# Mutating a nanobody against an HPt domain protein

The target is an HPt domain-containing protein from Flavobacteriales.

Target sequence: MEMHPRFDQYDAIFGDDPQAYQEFLEALEATLIKSKRNLLEAAAAQDWNVISATRHSLKPTMTLLGAEPVNDLLHQWRPSMSALDPSALDAMLSLVLDAIADKKAKTA

Starting nanobody, numbered sequentially along the chain: QVQLQESGGGLVQAGGSLRLSCVASGRPIENDGMVWFRQAPGKERKFVAAILGELTESAESVKGRFTISRDNAKNTVHLQMNSLKPEDTAVYYCHSKEPDDGAKYWGKGTQVTVSS

Folding the sequences together gives this model.
Amino acid sequence: MEMHPRFDQYDAIFGDDPQAYQEFLEALEATLIKSKRNLLEAAAAQDWNVISATRHSLKPTMTLLGAEPVNDLLHQWRPSMSALDPSALDAMLSLVLDAIADKKAKTA
Amino acid sequence: QVQLQESGGGLVQAGGSLRLSCVASGRPIENDGMVWFRQAPGKERKFVAAILGELTESAESVKGRFTISRDNAKNTVHLQMNSLKPEDTAVYYCHSKEPDDGAKYWGKGTQVTVSS
Repeated sequence: MEMHPRFDQYDAIFGDDPQAYQEFLEALEATLIKSKRNLLEAAAAQDWNVISATRHSLKPTMTLLGAEPVNDLLHQWRPSMSALDPSALDAMLSLVLDAIADKKAKTA
Repeated sequence: QVQLQESGGGLVQAGGSLRLSCVASGRPIENDGMVWFRQAPGKERKFVAAILGELTESAESVKGRFTISRDNAKNTVHLQMNSLKPEDTAVYYCHSKEPDDGAKYWGKGTQVTVSS
């Protein structure tokens, strides 16, 4: 599934304040790096408390960025599964992080 | 069309807590992007925290210590500030942006002073 992170809702709020936008995007990037790490570790450990909490906290961000494939993939993960394959999640979140890094460079 | 009024500032010792409120009047702000900024004397205004729908995000310098939240029944946005440090001393401003027409609103600010 193709995914094209969008920044139009963040542009609407921060677009006239490049310094604030940079600070917001840095904060968002740091949060996503931590969430990605937590999800990958929790998937390997089958830690469903951490998976559920991190999935819940990510959903608004992924929705606003138009990255719904991340939400869809995480929704499919269930405790009844004998193993979780984190490779698609890793790839999708890395694509979102790359888009944020590119946006930071273009608004600097 | 929207008026924002901050409250809850004051003098507090390092390590203490304060809870700021931003009450909106004129119309519901439940769909607005809401942002807290701060400005220390002689410095540029800096991003503190934002709430966009259900998304919340805080600047790295306050992450883990400050939490933004919204109470739509009271048309209010809050900033819970814990583990306060002297460098958090600033005037804190509430800011809103209407999603449809792009109108932007600022409060008059509330002073937070953290003594060591």

All structures and binding effects described here come from computation, and none has been measured.

## 1. Position 54

Does the binder gain or lose affinity with E to Y at position 54, in CDR2? It is predicted to lose affinity. Glutamate and tyrosine both rest against the target's P60, so the aromatic ring finds no new partner, though this alone does not explain the loss. The starting design remains the template.

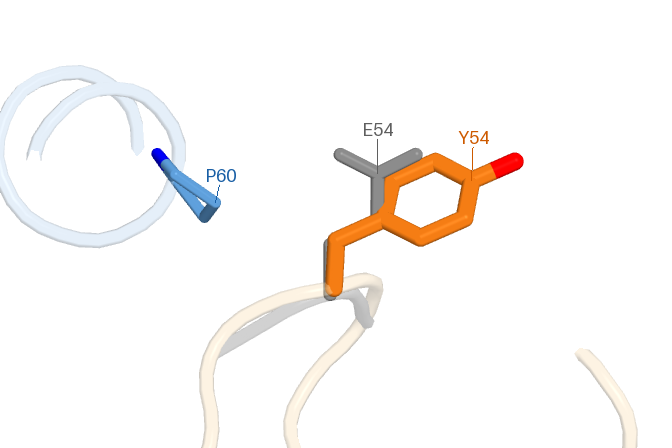
E to Y at position 54 beside the target's P60, with the old side chain in gray, the new one in orange and target residues in blue. In every panel, a dashed line is a polar contact in that particular model; some don't hold up in repeat predictions, and the text doesn't count them.

## 2. Position 58

Should S to Y at position 58, in CDR2, be avoided? Yes, predicted binding drops sharply. Either residue only grazes the target's A27, but the binder's framework suffers: F37 leaves the target's A20, and F47 and K63 lose their backbone hydrogen bonds with its E23 and A27. The bulky ring may disturb how the binder sits.

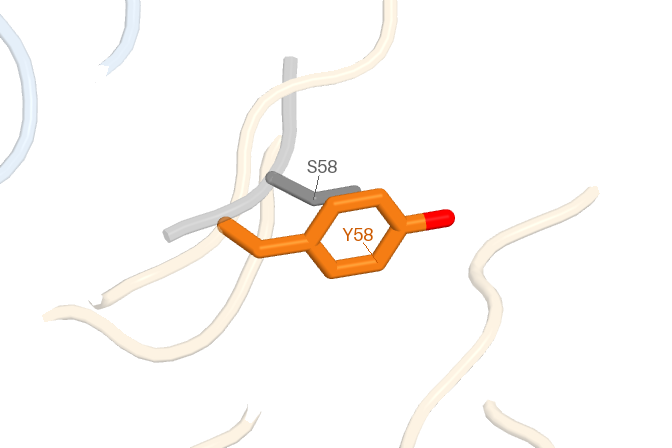
S to Y at position 58, with no target residue near enough to draw.

## 3. Position 59

Would A to L at position 59, in CDR2, be a step backward? No, in the model it is more like standing still. Alanine brushes the target's A27, whereas leucine makes no lasting contact, and the binder's L52 slips off the target's L64. The template keeps its alanine.

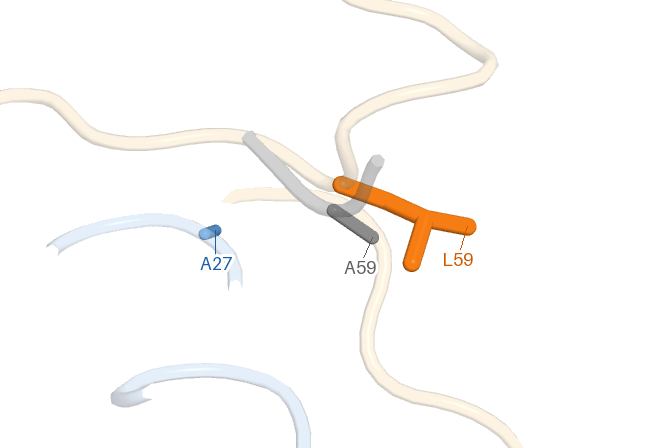
A to L at position 59, near the target's A27.

## 4. Position 33

How does G to S at position 33, in CDR1, affect the favourability of binding? By prediction, it goes up. Glycine hardly reaches the target's I13, while serine settles against it, probably filling a small gap.

Elsewhere, the binder's L52 gains the target's F24, although its K46 loses a salt bridge to E23 and its K63 a hydrogen bond to A27. This candidate becomes the template.

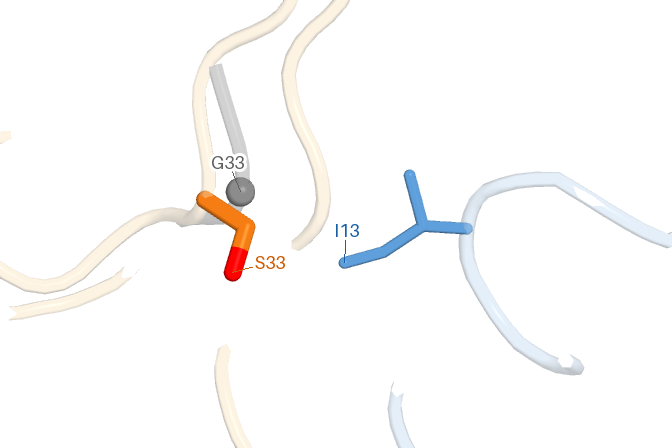
G to S at position 33, beside the target's I13.

## 5. Position 52

After L to I at position 52, in CDR2, does the binder hold the target more or less avidly? More avidly, the model suggests. Isoleucine keeps leucine's contacts with the target's Y10, I13 and F24 and adds L64. Branching closer to the backbone seems to suit this hydrophobic patch.

The salt bridge from the binder's K46 and the hydrogen bond from its K63 to A27 also return. The template now carries S33 and I52.

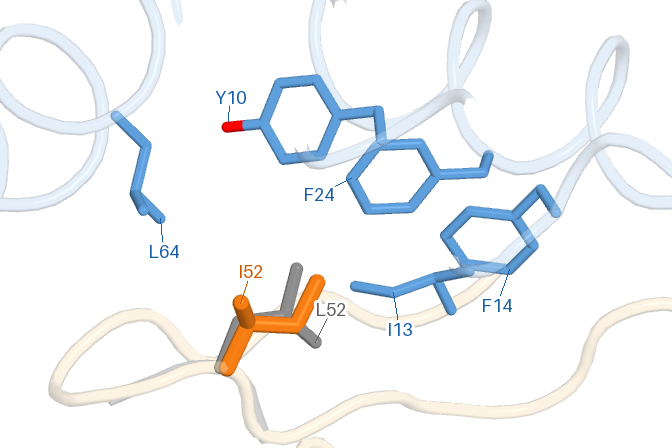
L to I at position 52, among the target's Y10, I13, F14, F24 and L64.

## 6. Position 52

Is affinity gained or lost with I to K at position 52? The prediction is a heavy loss, and no reliable binding arrangement emerges. Lysine would bring a charge among the target's Y10, I13, F24 and L64, where shedding water is probably costly. I52 stays.

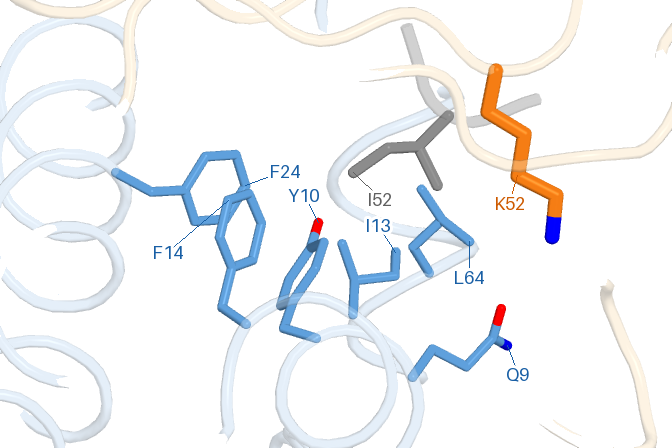
I to K at position 52, overlaid on the template's pose with the target's Q9, Y10, I13, F14, F24 and L64.

## 7. Positions 52 and 97

Should I to M at position 52, together with K to E at position 97 in CDR3, be avoided? Yes, predicted binding falls steeply, and the model cannot place the binder with confidence. Methionine is hydrophobic but lacks isoleucine's branched shape, while glutamate reverses the charge of a residue lying against the target's A12 and I13. Either could be responsible, and neither is kept.

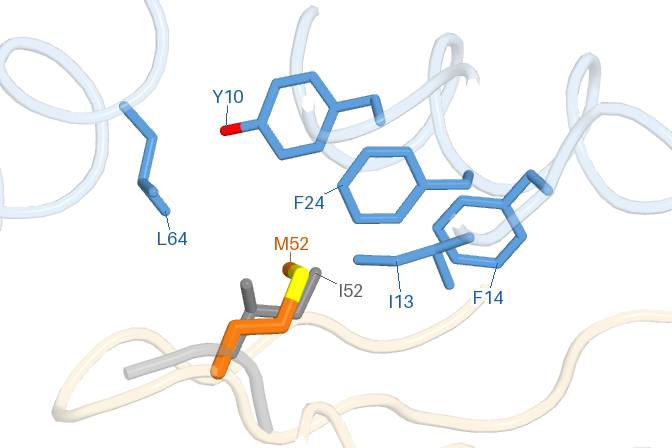
I to M at position 52, overlaid on the template's pose with the target's Y10, I13, F14, F24 and L64.

## 8. Position 52

Would I to V at position 52 set the binder back? Yes, modelled binding worsens. Valine still touches the target's I13 and L64 but loses Y10 and F24, and the binder's F37 comes away from the target. One carbon shorter than isoleucine, valine appears too small to span the patch, so the template is unchanged.

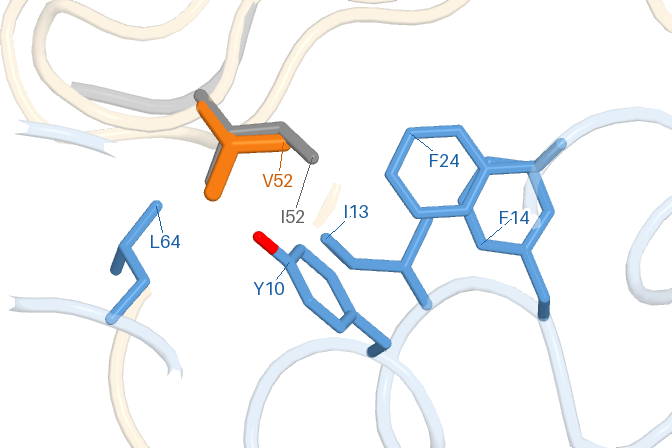
I to V at position 52, among the target's Y10, I13, F14, F24 and L64.

## 9. Position 57

What does E to Q at position 57, in CDR2, do to the favourability of binding? It goes down a long way in the prediction. Glutamate lies against the target's F24 and A27 and hydrogen-bonds to T31. With glutamine the binder docks differently, and the residue meets the target's F14, A20 and F24 instead.

The two side chains are similar in size, so the carboxylate may help fix the binder's orientation. E57 is retained.

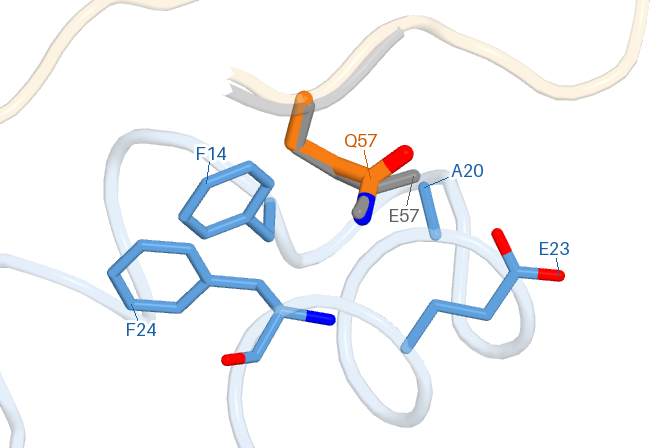
E to Q at position 57, with the old binder overlaid on the candidate's pose near the target's F14, A20, E23 and F24.

## 10. Positions 52 and 55

With I to D at position 52 and L to Y at position 55, both in CDR2, is binding more or less avid? Far less avid, by prediction, with no dependable model of the complex. Aspartate brings charge to the hydrophobic patch, and tyrosine adds bulk where leucine meets the target's T61 and L64. Their effects cannot be separated, and both are dropped.

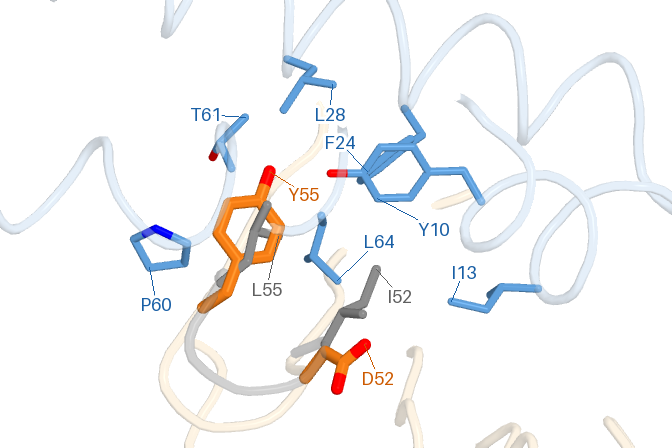
I to D at position 52 and L to Y at position 55, overlaid on the template's pose with the target's Y10, I13, F24, L28, P60, T61 and L64.

## 11. Positions 35 and 104

Does affinity rise or fall with V to L at position 35, in CDR1, and K to R at position 104, in CDR3? Neither; predicted affinity is about the same. Leucine reaches the target's I13 as well as F14. Arginine keeps lysine's salt bridge to the target's D16 and hydrogen bond to the A12 backbone, and adds one to the I13 backbone.

The binder's F37 loses the target's F14 and D17, however, which may offset these gains. The template stands.

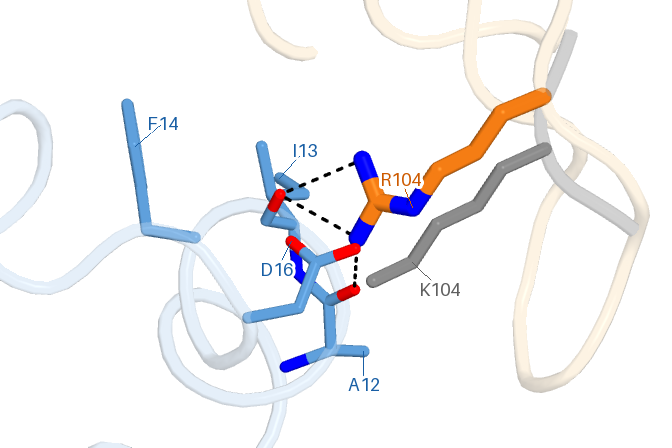
K to R at position 104, near the target's A12, I13, F14 and D16.

## 12. Position 33

Is S to N at position 33 a mutation to avoid? Yes, binding is expected to drop sharply. Asparagine touches the target's I13 as serine does, and the surrounding shifts resemble those in the previous candidate, so the contacts do not explain the size of the loss. A larger polar group may fit poorly against hydrophobic I13. S33 stays.

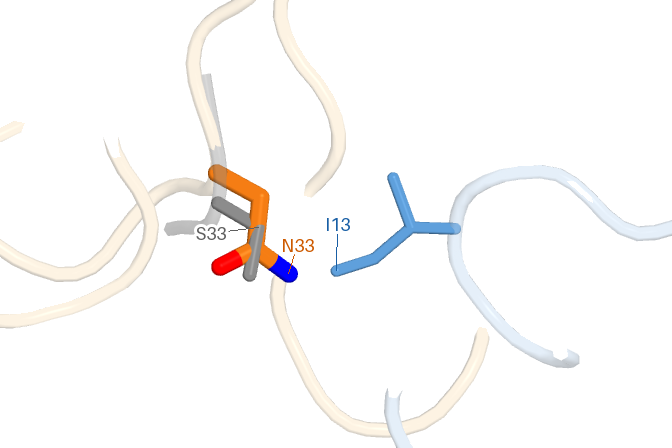
S to N at position 33, beside the target's I13.

## 13. Position 52

Would I to E at position 52 be a step backward? Yes, a large one in the prediction, which yields no trustworthy placement of the binder. Glutamate fares like lysine, suggesting that the patch formed by the target's Y10, I13, F24 and L64 rejects charge of either sign. The template keeps I52.

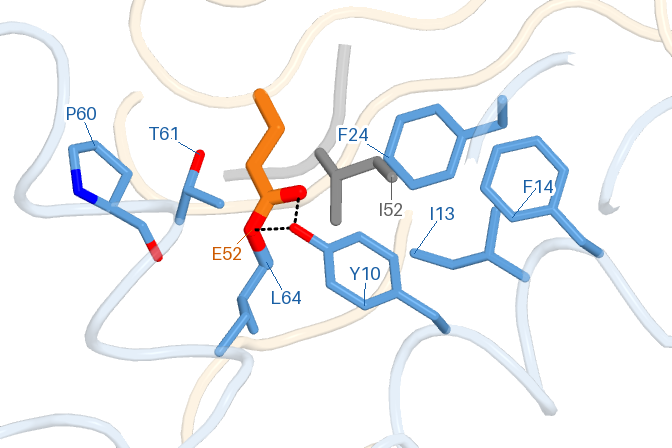
I to E at position 52, among the target's Y10, I13, F14, F24, P60, T61 and L64.

## 14. Positions 54 and 97

How is the favourability of binding affected by E to V at position 54 with K to I at position 97? The computed favourability goes down. Valine preserves the contact with the target's P60, while isoleucine holds I13 but loses A12. Both mutations trade a long, charged side chain for a shorter hydrophobic one. Which one costs more is unclear, and neither is carried forward.

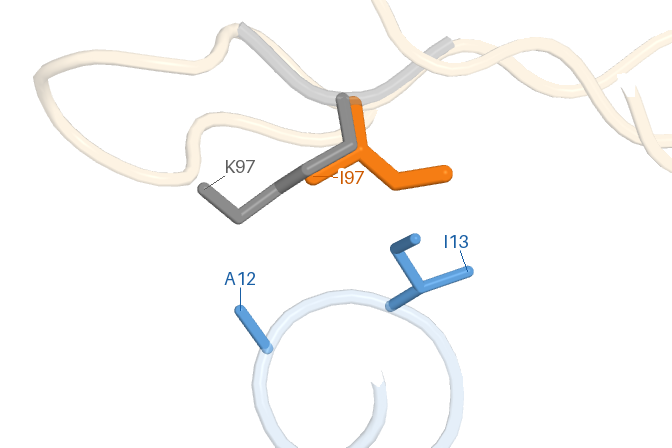
K to I at position 97, beside the target's A12 and I13.

## 15. Positions 33 and 97

After S to A at position 33 and K to R at position 97, does the binder bind more or less avidly? Less avidly, the model indicates. Alanine still meets the target's I13, and arginine keeps A12 and I13 while adding a hydrogen bond to the A12 backbone.

Losing serine's hydroxyl or accommodating arginine's broader tip could outweigh that bond, but the contacts do not settle it. The template is unchanged.

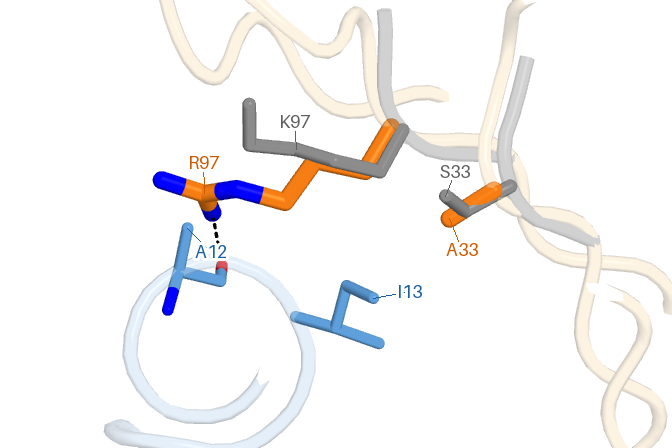
S to A at position 33 and K to R at position 97, near the target's A12 and I13.

## 16. Positions 52 and 59

Does the binder gain or lose affinity with I to L at position 52 and A to G at position 59? It is predicted to lose a great deal. Leucine touches the same target residues as isoleucine, and glycine skims the target's A27 as alanine does, so the contacts reveal little.

Candidate 5 already favours isoleucine over leucine, and glycine may compound the loss by loosening the backbone. Both mutations are set aside.

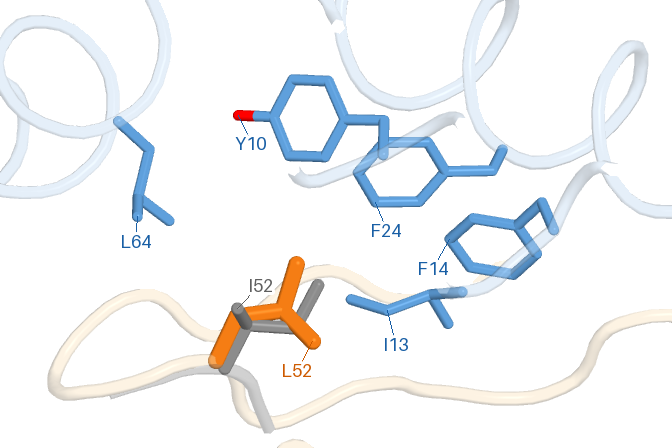
I to L at position 52, among the target's Y10, I13, F14, F24 and L64.

## 17. Position 104

Should K to W at position 104 be avoided? Not necessarily; it is predicted to be roughly neutral. Lysine's salt bridge to the target's D16 and hydrogen bond to A12 disappear. The binder sits differently, with tryptophan hydrogen-bonding to the target's Q9 and leaning on I13 and L64. These contacts may compensate, but with no clear gain the template keeps K104.

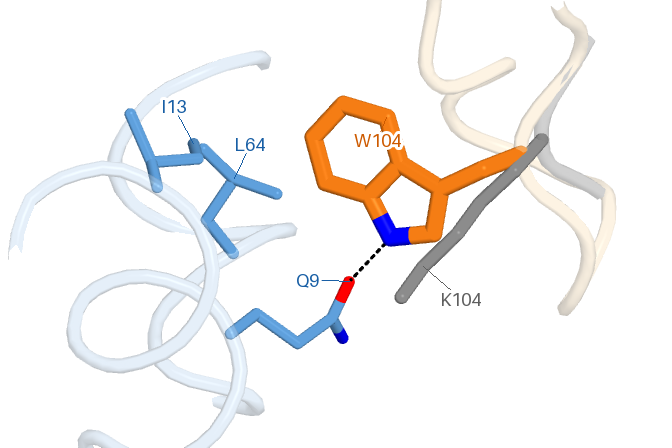
K to W at position 104, with the old binder overlaid on the candidate's pose near the target's Q9, I13 and L64.

## 18. Positions 52 and 104

Would I to V at position 52 with K to Y at position 104 be a step backward? Yes, predicted binding worsens greatly. The binder shifts to another orientation, in which valine meets the target's Y10, F14 and F24 and tyrosine has no stable partner. Valine alone is already unfavourable, and giving up the salt bridge to the target's D16 without a replacement plausibly deepens the loss. The template stands.

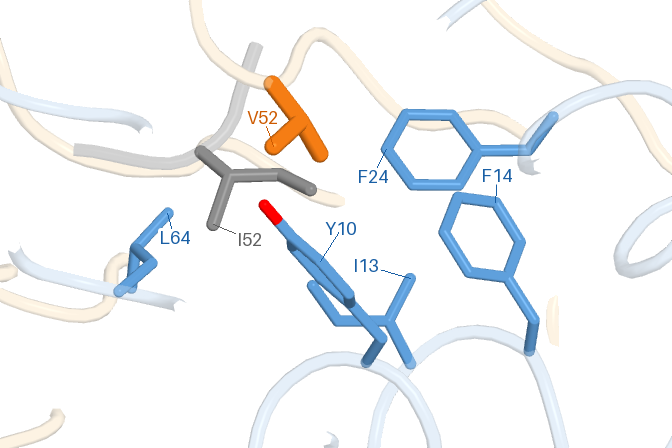
I to V at position 52, with the target's Y10, I13, F14, F24 and L64.

## 19. Positions 55 and 100

What happens to the favourability of binding with L to M at position 55 and D to G at position 100, in CDR3? It is predicted to go up. Leucine touches the target's T61 and L64, and the longer, more flexible methionine also reaches F24 and P60. Aspartate has no lasting target contact, while glycine just brushes A12.

Methionine may fill the hydrophobic surface better, and removing aspartate may ease repulsion from an acidic target. Neither is tested alone, so the credit goes to the pair, and both enter the template.

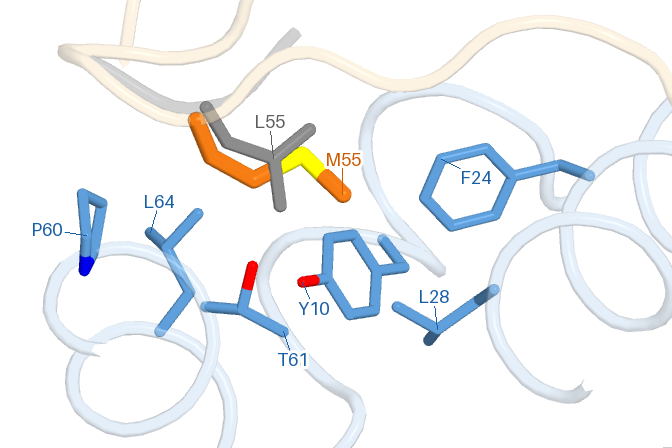
L to M at position 55, among the target's Y10, F24, L28, P60, T61 and L64.

## What this target wants from a binder

The best design combines G to S at position 33, L to I at position 52, L to M at position 55 and D to G at position 100. It is predicted to bind far better than the starting nanobody, and its interface is modelled with confidence.

Final sequence: QVQLQESGGGLVQAGGSLRLSCVASGRPIENDSMVWFRQAPGKERKFVAAIIGEMTESAESVKGRFTISRDNAKNTVHLQMNSLKPEDTAVYYCHSKEPGDGAKYWGKGTQVTVSS

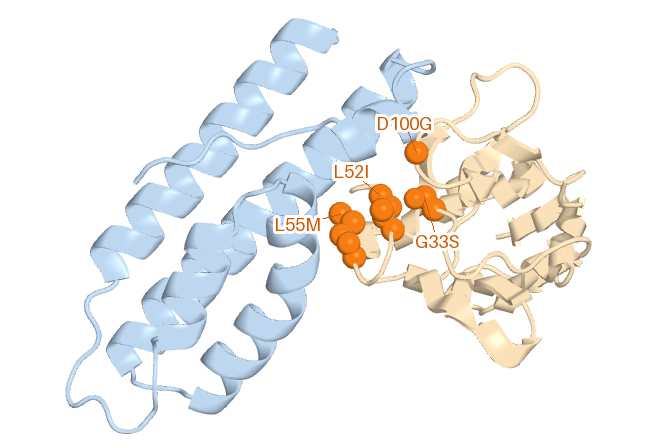
The whole final complex, with the target in pale blue, the binder in pale orange and the side chains that differ from the start as orange spheres.

The predictions favour hydrophobic cover for the target's Y10, I13, F14, F24 and L64. Isoleucine does best at binder position 52, with M55 alongside it, adopted together with G100. The binder's V35 and F47 cover the target's F14, and a small serine at position 33 suits I13.

Around this core, the models favour keeping the binder's charged residues. E57 and K63 hydrogen-bond to the target's T31, while R45, K46 and K104 form salt bridges with its D17, E23 and D16, respectively. Position 104 has some latitude, but no candidate that replaces E54 or K97 matches its template.

Above all, the predictions argue against charge or a shorter side chain at binder position 52, asparagine at 33, glutamine at 57 and tyrosine at 58. They favour side chains sized to the surface they meet, since extra bulk or an added hydrogen bond does not by itself ensure a predicted gain.